Designing a nanobody against an Fe/B12 periplasmic-binding domain protein

The target is an Fe/B12 periplasmic-binding domain-containing protein from Bacillaceae, and the sequence used here may be just one domain of it. The site spans helices and a strand, with a mix of nonpolar, polar and charged side chains.

Target sequence: MWQQLQSLLKRNETASVFIFDRGRRLYVMGYTGLPTSLYHSSGFQPGELVKKIIDAEQGYKEITLDLIPDYAGDRIFLLLPENPLSKLATMELMESPLWHSLPAVKNGHAYLVDAVKWNSSDAFTREKLMGVLPRLLGQSP

Starting nanobody: QVQLVESGGGLVQPGRSLRLSCAASGYISDIPYAAWYRQAPGKQRELVASITRNDRTYYADSVKGRFTISRDNGKNTVYLQMNSLKPEDTAVYYCNVNFTEYWGQGTQVTVSS

The two are predicted to dock like this:
Amino acid sequence: MWQQLQSLLKRNETASVFIFDRGRRLYVMGYTGLPTSLYHSSGFQPGELVKKIIDAEQGYKEITLDLIPDYAGDRIFLLLPENPLSKLATMELMESPLWHSLPAVKNGHAYLVDAVKWNSSDAFTREKLMGVLPRLLGQSP
Amino acid sequence: QVQLVESGGGLVQPGRSLRLSCAASGYISDIPYAAWYRQAPGKQRELVASITRNDRTYYADSVKGRFTISRDNGKNTVYLQMNSLKPEDTAVYYCNVNFTEYWGQGTQVTVSS
């Protein structure tokens, strides 16, 4: 699974997962949801601050917008929630100067993905993720 | 599903101009955020320019003052006007709307003497 994608990844490449939820509150995911499928010895690694969340046994942590650069990895997965206010906040972030300043955004390594489809810990979600990762990571079919 | 088709690339001499077009179809009737990226062989894809729903624009430092992004919402089309082209602008150019997971095949721009 991850070995098939390893040629698309640099060694020790980091990823971060962000979601707005409960209105305009921003969270970085820790050990639950999409990260359970992303963080693998042959896959993505958490960055230093995300690792602290995981080591503290937190599923996620609320952060302020100005902290996004500190938590952002080499790749960013921005989850699109269904809640209308949170969805609006997600779109506003993508339009902001802060977002455009992020290395992952500048390099085309930021991805908007549906939270309902992707922010789960089950094998079905992992299988779907592996099917779309080549396209997200820029590998041509 | 969303479909993106880039066009307008070609081979040109340094100092010349090209205008790229990106036609968006499928579920997109308005383009609230659009961006042009480029990727040269052996390099990472990089953001070149973007335009928001409030018509605020962003440009990479390497193209600022030479490239202009615009859009025509009536045609669901995004444009990139590229003036004063340099060899380092050689790349495949891709458009992306709303950071969707869908990417087209891109359009090749080659700047060579």
């Amino acid at each position: 699974m991850w070995q098939q994608l390893q040629s698309l990844l640099k060694r020790n490449e980091t990823a971060s997962v962000f979601i707005f939820d409960r209105g305009r509150r921003l969270y970085v995911m820790g050990y639950t949801g999409l990260p359970t499928s992303l963080y693998h010895s042959s896959g993505f690694q958490p960055g230093e601050l995300v690792k602290k969340i995981i080591d503290a046994e937190q599923g996620y942590k609320e952060i302020t917008l100005d902290l996004i650069p500190d938590y952002a990895g080499d790749r960013i997965f921005l989850l699109l929630p269904e809640n209308p206010l949170s969805k609006l906040a997600t779109m506003e972030l993508m339009e902001s100067p802060l977002w455009h300043s992020l290395p992952a955004v500048k390099n085309g390594h930021a991805y908007l993905v549906d939270a309902v489809k992707w922010n789960s810990s089950d094998a079905f979600t992992r299988e779907k993720l592996m099917g779309v990762l080549p396209r997200l990571l820029g590998q041509s079919p | 599903q969303v479909q993106l088709v880039e066009s307008g690339g070609g081979l040109v001499q340094p100092g010349r101009s090209l205008r790229l077009s990106c036609a968006a179809s499928g579920y997109i009737s308005d383009i609230p955020y659009a961006a042009w990226y480029r990727q040269a062989p052996g390099k990472q894809r990089e953001l070149v320019a973007s335009i928001t729903r409030n018509d605020r624009t962003y440009y990479a430092d390497s193209v600022k003052g030479r490239f202009t992004i615009s859009r025509d919402n009536g045609k669901n089309t995004v444009y990139l006007q590229m003036n004063s082209l340099k060899p380092e602008d050689t790349a495949v150019y891709y458009c992306n709307v709303n950071f969707t997971e869908y990417w087209g095949q891109g359009t090749q721009v080659t700047v060579s003497s």

All structures and effects on binding described here are computed, resting on a prediction model's judgment of the interface with no measurement behind it. Numbering runs sequentially along each chain and follows no antibody scheme.

The starting nanobody meets the target with its three binding loops, CDR1, CDR2 and CDR3, and with part of its framework. Every replacement is in the nanobody. Each candidate is made from and compared with the working design, the best so far, which at first is the starting sequence.

1. In CDR2, Y58 rests against target H100. What does Y58S do? Result: The candidate is expected to be a weaker binder and is set aside. It cannot be placed on the target with confidence, so its contacts are unknown, but serine probably offers the histidine too little surface.

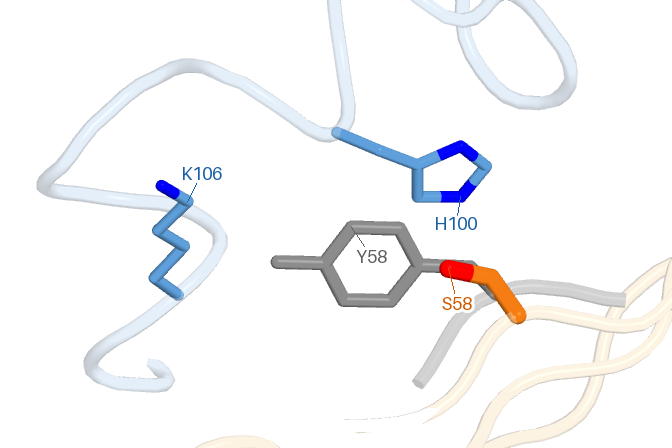
Y58S near target H100 and K106, with the old side chain gray, the new one orange and target residues blue. These views use one predicted model apiece and draw its polar contacts as dashes; the description keeps to bonds found in a majority of the models.

2. Binder S50 hydrogen-bonds to target H100, while F99 in CDR3 lies against target M94, W99 and L112. How does S50R + F99R fare? Result: The pair is predicted to destabilize the complex and is dropped. No reliable bound arrangement emerges. A charge among the nonpolar neighbors of position 99 could be costly, though either arginine may be responsible.

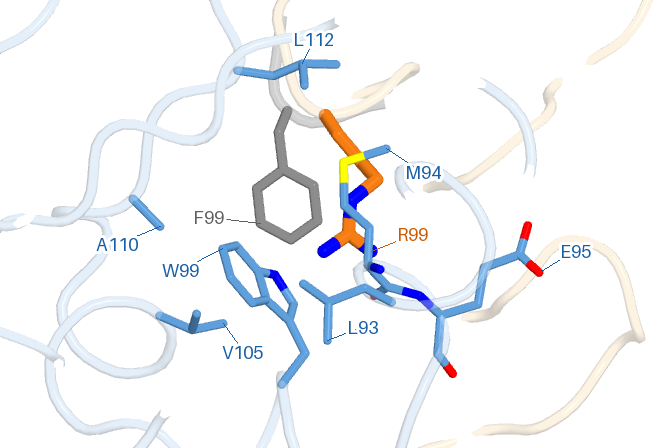
F99R, laid onto the earlier design's pose, near target M94, W99 and L112.

3. E101 in CDR3 forms a salt bridge with target R135 and touches target L136. What follows from E101R? Result: A far weaker binder is expected, so the working design stands. The candidate's placement is uncertain. Reversing the charge likely turns an attraction to target R135 into repulsion.

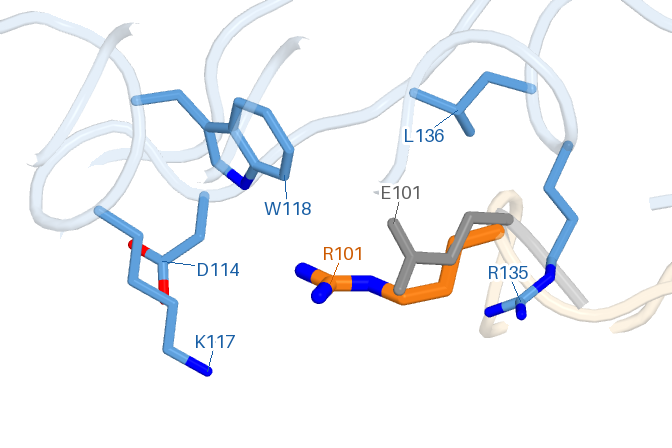
E101R with target W118, R135 and L136.

4. Y33 in CDR1 makes a hydrogen bond to target H100. What happens with Y33I? Result: This replacement is predicted to stabilize the complex, and it enters the working design. Isoleucine gives up the hydrogen bond and only grazes target M94, E95 and H100. A smaller nonpolar group may fit more easily here, but the contacts do not explain the gain.

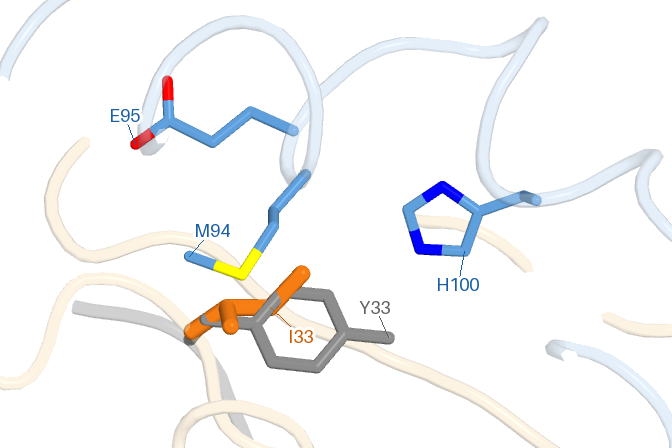
Y33I beside target M94, E95 and H100.

5. Binder Y58 still leans on target H100. How does Y58L compare? Result: The candidate is expected to bind more weakly, and tyrosine stays. Leucine does keep contact with the histidine. Since serine also falls short, the position seems to favor a broad, flat ring against the histidine's own ring.

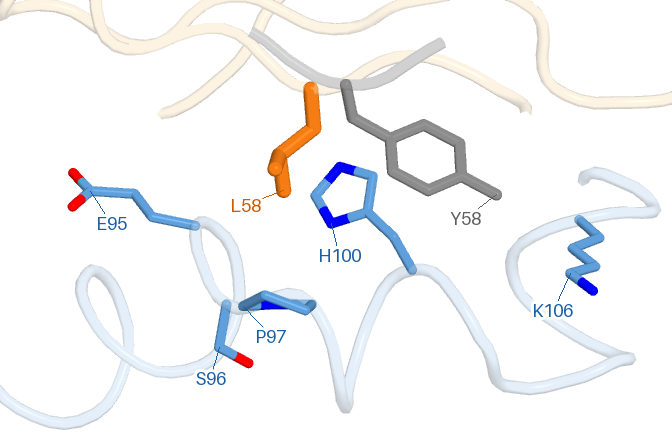
Y58L with target P97, H100 and K106.

6. Binder E101 remains paired with target R135 and in contact with target L136. What is the effect of E101L? Result: A stronger binder is expected, and E101L joins Y33I in the working design. Leucine nestles among target Y111, V113, W118 and L136, while binder Y102 comes to rest on target R135. Covering this hydrophobic patch apparently outweighs the lost salt bridge, an interaction often worth little when exposed to water.

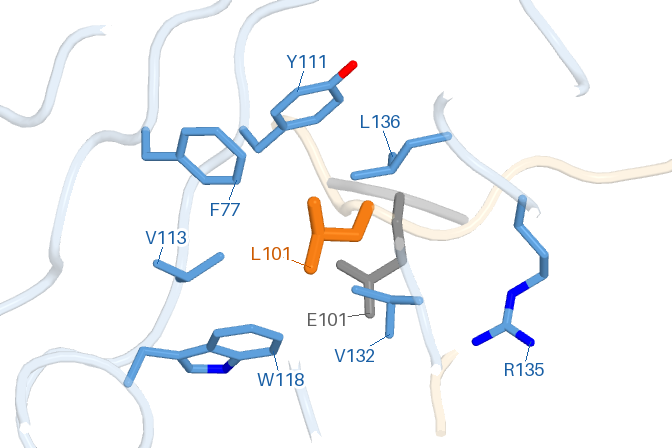
E101L among target Y111, V113, W118, R135 and L136.

7. T100 in CDR3 just brushes target Y111. What comes of T100S, which removes a methyl group? Result: Predicted binding is about the same, and threonine is retained. Serine makes the same glancing contact, suggesting that the methyl group contributes little.

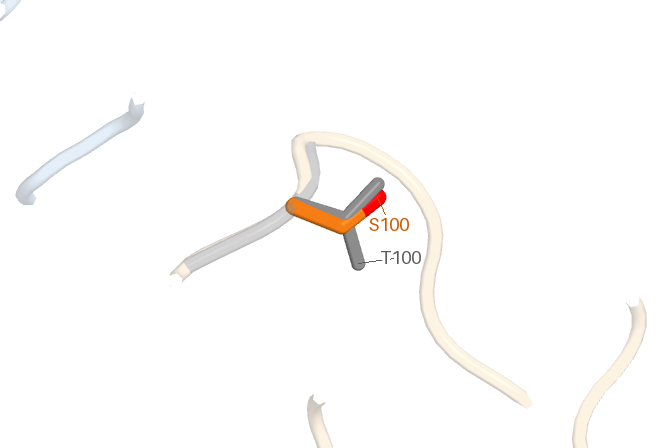
T100S, with no target residue close enough to be drawn.

8. Binder Y102 now lies against target V132 and R135. Where does Y102S lead? Result: The complex is predicted to be about as stable as before, so the working design is unchanged. Serine only skims target R135. The ring's contacts seem dispensable, a reminder that touching the target need not mean contributing much.

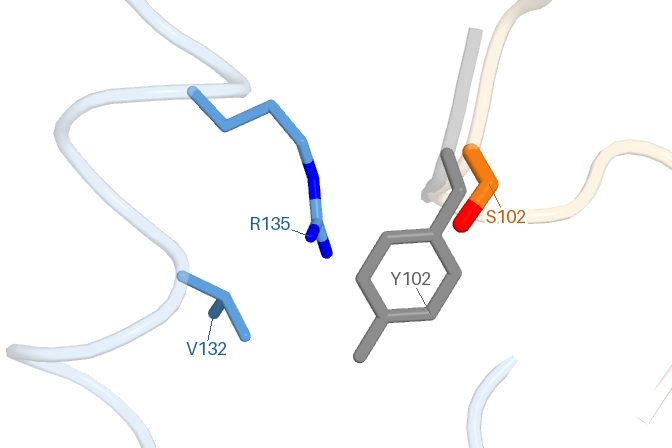
Y102S beside target V132 and R135.

9. P32 in CDR1 sits against target M91. What does P32L bring? Result: The candidate is expected to be a comparable binder and is not carried forward. Leucine meets the same methionine, so one nonpolar contact appears simply to stand in for another.

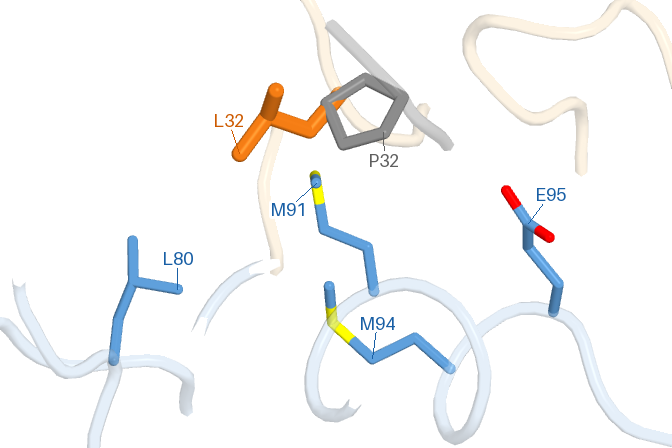
P32L near target M91, M94 and E95.

10. Binder S50 hydrogen-bonds to target H100, and binder L101 contacts target Y111, V113, W118 and L136. How does S50N + L101V turn out? Result: It is predicted to destabilize the complex greatly and is discarded. Asparagine keeps a hydrogen bond to target H100. Valine touches target Y111, V132 and L136 but misses V113 and W118. Its shorter reach is a plausible cause, although the two replacements cannot be judged separately.

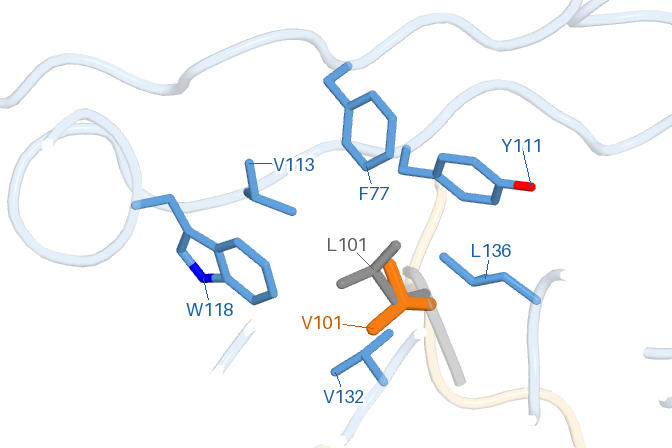
L101V among target Y111, V113, W118, V132 and L136.

11. Binder F99 presses against target M94, W99 and V105, and its backbone hydrogen-bonds to that of target L112. What should we expect of F99L? Result: The prediction is a weaker binder, so phenylalanine remains. Leucine preserves the backbone bond and contacts target M94, W99, Y111 and L112, but no longer V105. The larger aromatic ring probably fills this hollow better.

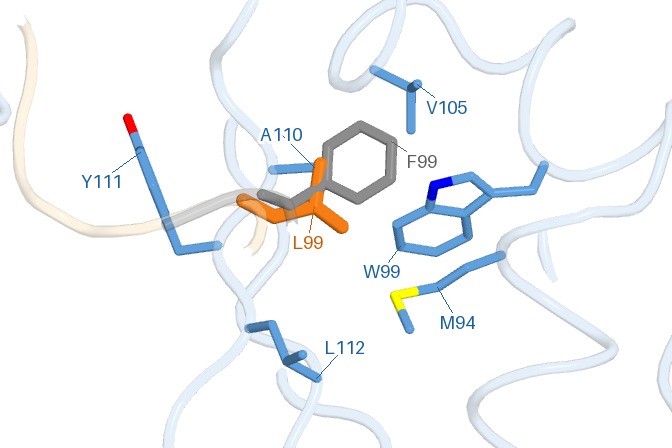
F99L with target M94, W99, V105, Y111 and L112.

12. Binder L101 occupies the patch formed by target Y111, V113, W118 and L136. What does L101Q do there? Result: It is predicted to destabilize the complex, and leucine is kept. Glutamine makes only faint contact with target L112, and binder Y102 leaves target R135. Elsewhere, binder I33 gains contact with target E95, and binder Q39 hydrogen-bonds to target S140. These additions apparently cannot make up for uncovering the hydrophobic patch.

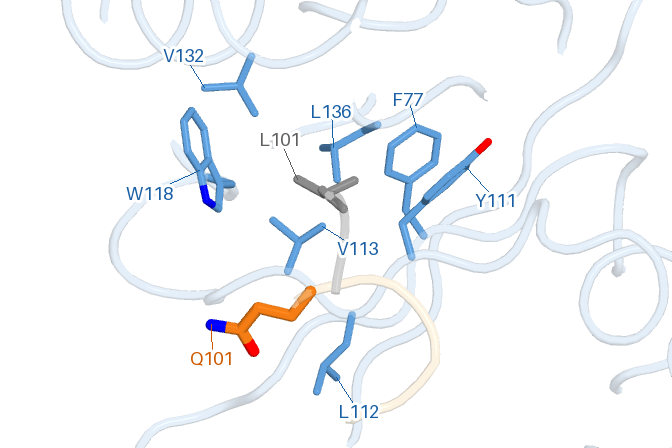
L101Q near target Y111, L112, V113, W118 and L136.

13. Return to binder F99, with its ring among target M94, W99 and V105. How does F99K fare? Result: This candidate is expected to be a much weaker binder and is left behind. The model finds no dependable way to seat it. Lysine both removes the ring and brings a charge to nonpolar surroundings, which may be why it costs more than leucine.

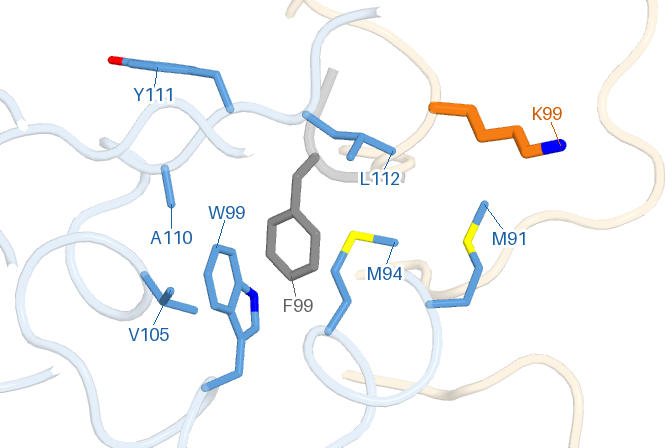
F99K, laid onto the earlier design's pose, among target M94, W99, V105 and L112.

14. N98 in CDR3 has only slight contact with target L112. What happens with N98Y? Result: A large destabilization of the complex is predicted, and asparagine stays. Tyrosine lies against target L112 and forms a backbone hydrogen bond with it. Binder P32, L47 and T52 also gain interactions, with target L112, H100 and E95 respectively. However, binder F99 loses its hold on target M94, W99 and V105. The bulky newcomer seems to displace a neighbor that matters more than the added contacts.

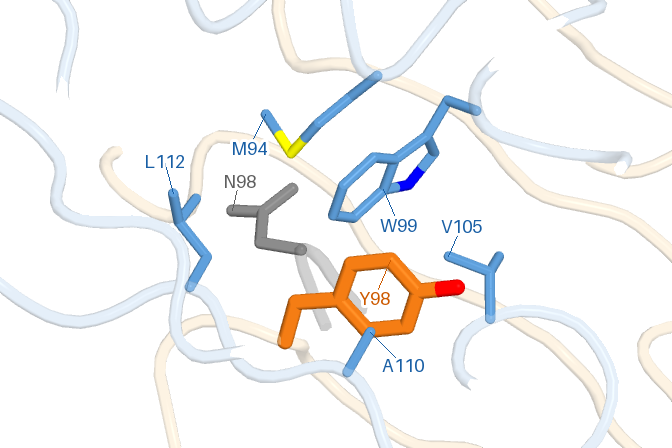
N98Y with target M94, W99, V105 and L112.

15. Binder T100 lightly touches target Y111. What is the effect of T100V, which exchanges a hydroxyl for a methyl group? Result: The candidate is expected to be a far weaker binder and is not kept. Valine merely grazes target Y111 and L136, so the contacts leave the loss unexplained. Because serine is tolerated, the hydroxyl may matter, perhaps for the loop's shape or its contact with water.

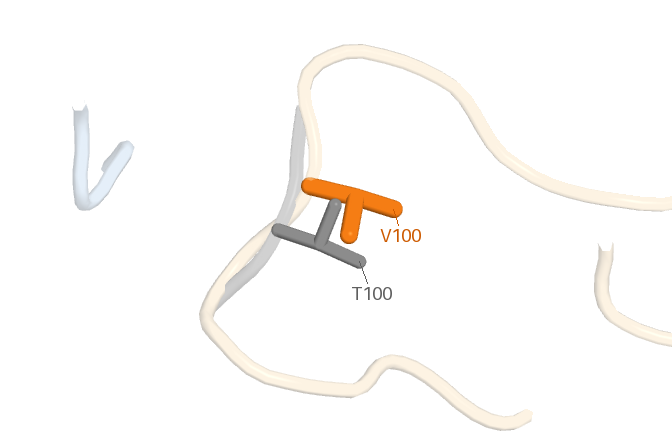
T100V, with no target residue near enough to appear.

16. Binder P32 touches target M91, and R53 in CDR2 forms a salt bridge with target E95. What follows from P32V + R53N? Result: Predicted stability hardly changes, and neither replacement is adopted. Valine maintains contact with target M91, while asparagine scarcely reaches target E95. The salt bridge may be worth little, or the two replacements may offset each other.

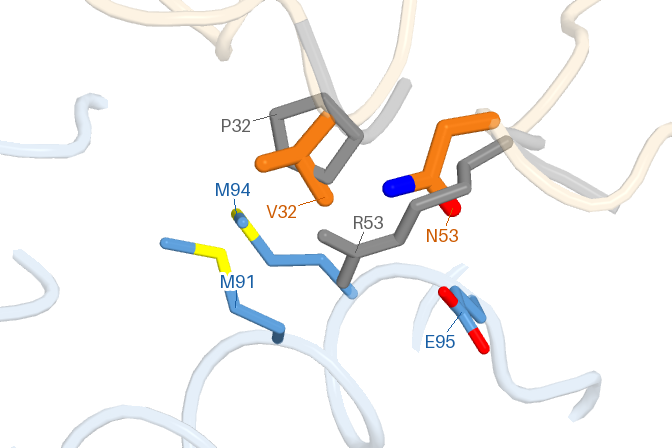
P32V + R53N near target M91, M94 and E95.

17. Binder F99 contacts target M94, W99 and V105, and binder L101 contacts target Y111, V113, W118 and L136. How do they respond to F99L + L101Q? Result: Together the replacements are predicted to destabilize the complex severely, so the working design holds. Leucine touches target M94, A110, Y111 and L112 but loses the backbone bond to L112. Glutamine trades the hydrophobic patch for a backbone hydrogen bond to target R135, which binder Y102 no longer covers. New hydrogen bonds from binder R45 and T100 to the target backbone apparently fail to compensate. Each replacement is unfavorable alone, and their costs seem to accumulate.

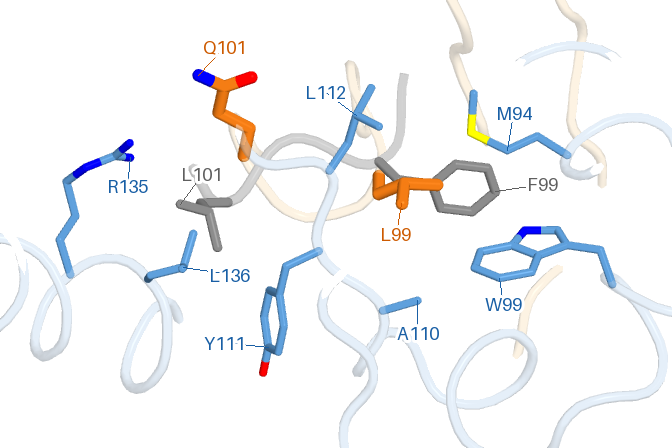
F99L + L101Q with target M94, W99, Y111, L112 and R135.

18. Binder P32 rests on target M91, and T52 in CDR2 lies against target E95. What does P32L + T52A do? Result: The candidate is expected to be a stronger binder and becomes the working design. Leucine reaches target M91 and M94, alanine keeps contact with target E95, and binder F99 gains contact with target Y111. Since P32L alone makes little difference, the gain likely comes from T52A or from the pairing. A smaller residue at 52 may let the loops settle more snugly.

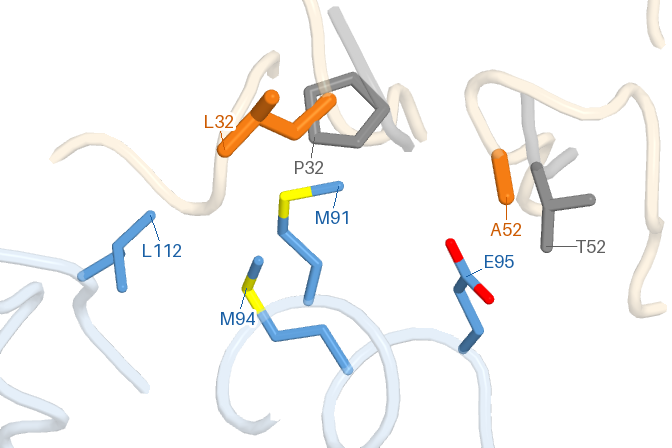
P32L + T52A beside target M91, M94, E95 and L112.

The best design overall carries P32L + Y33I + T52A + E101L. It is expected to be a far stronger binder than the starting nanobody, and its interface is predicted with confidence.

Final nanobody: QVQLVESGGGLVQPGRSLRLSCAASGYISDILIAAWYRQAPGKQRELVASIARNDRTYYADSVKGRFTISRDNGKNTVYLQMNSLKPEDTAVYYCNVNFTLYWGQGTQVTVSS

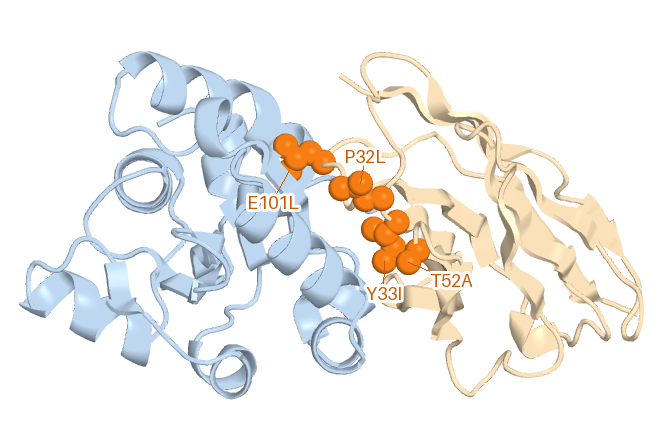
The whole final complex, with the target pale blue, the binder pale orange and side chains that differ from the start as orange spheres.

What, then, does this target want from a binder? The predictions favor hydrophobic anchors in CDR3. Phenylalanine suits position 99, lying against target M94, W99, V105 and Y111 while its backbone bonds to target L112. Leucine suits position 101, reaching target Y111, W118 and L136. Beside these anchors, the favored residues are asparagine over tyrosine at 98 and a small, hydroxyl-bearing side chain at 100.

Around target M91, M94 and E95, the predictions favor isoleucine at binder position 33 and the pairing of leucine at 32 with alanine at 52. Target H100 is met by the ring of binder Y58 and a hydrogen bond from binder S50. Framework residues Y37 and L47 bond to the backbone of target V105 and K106 respectively, though no candidate tests their importance.

The predictions argue against charged or polar side chains at the anchors, added bulk at 98, and losing the hydroxyl at 100 or the ring at 58 or 99. They are more forgiving at binder positions 32 and 102. Above all, they favor keeping both anchors seated over gaining scattered contacts elsewhere.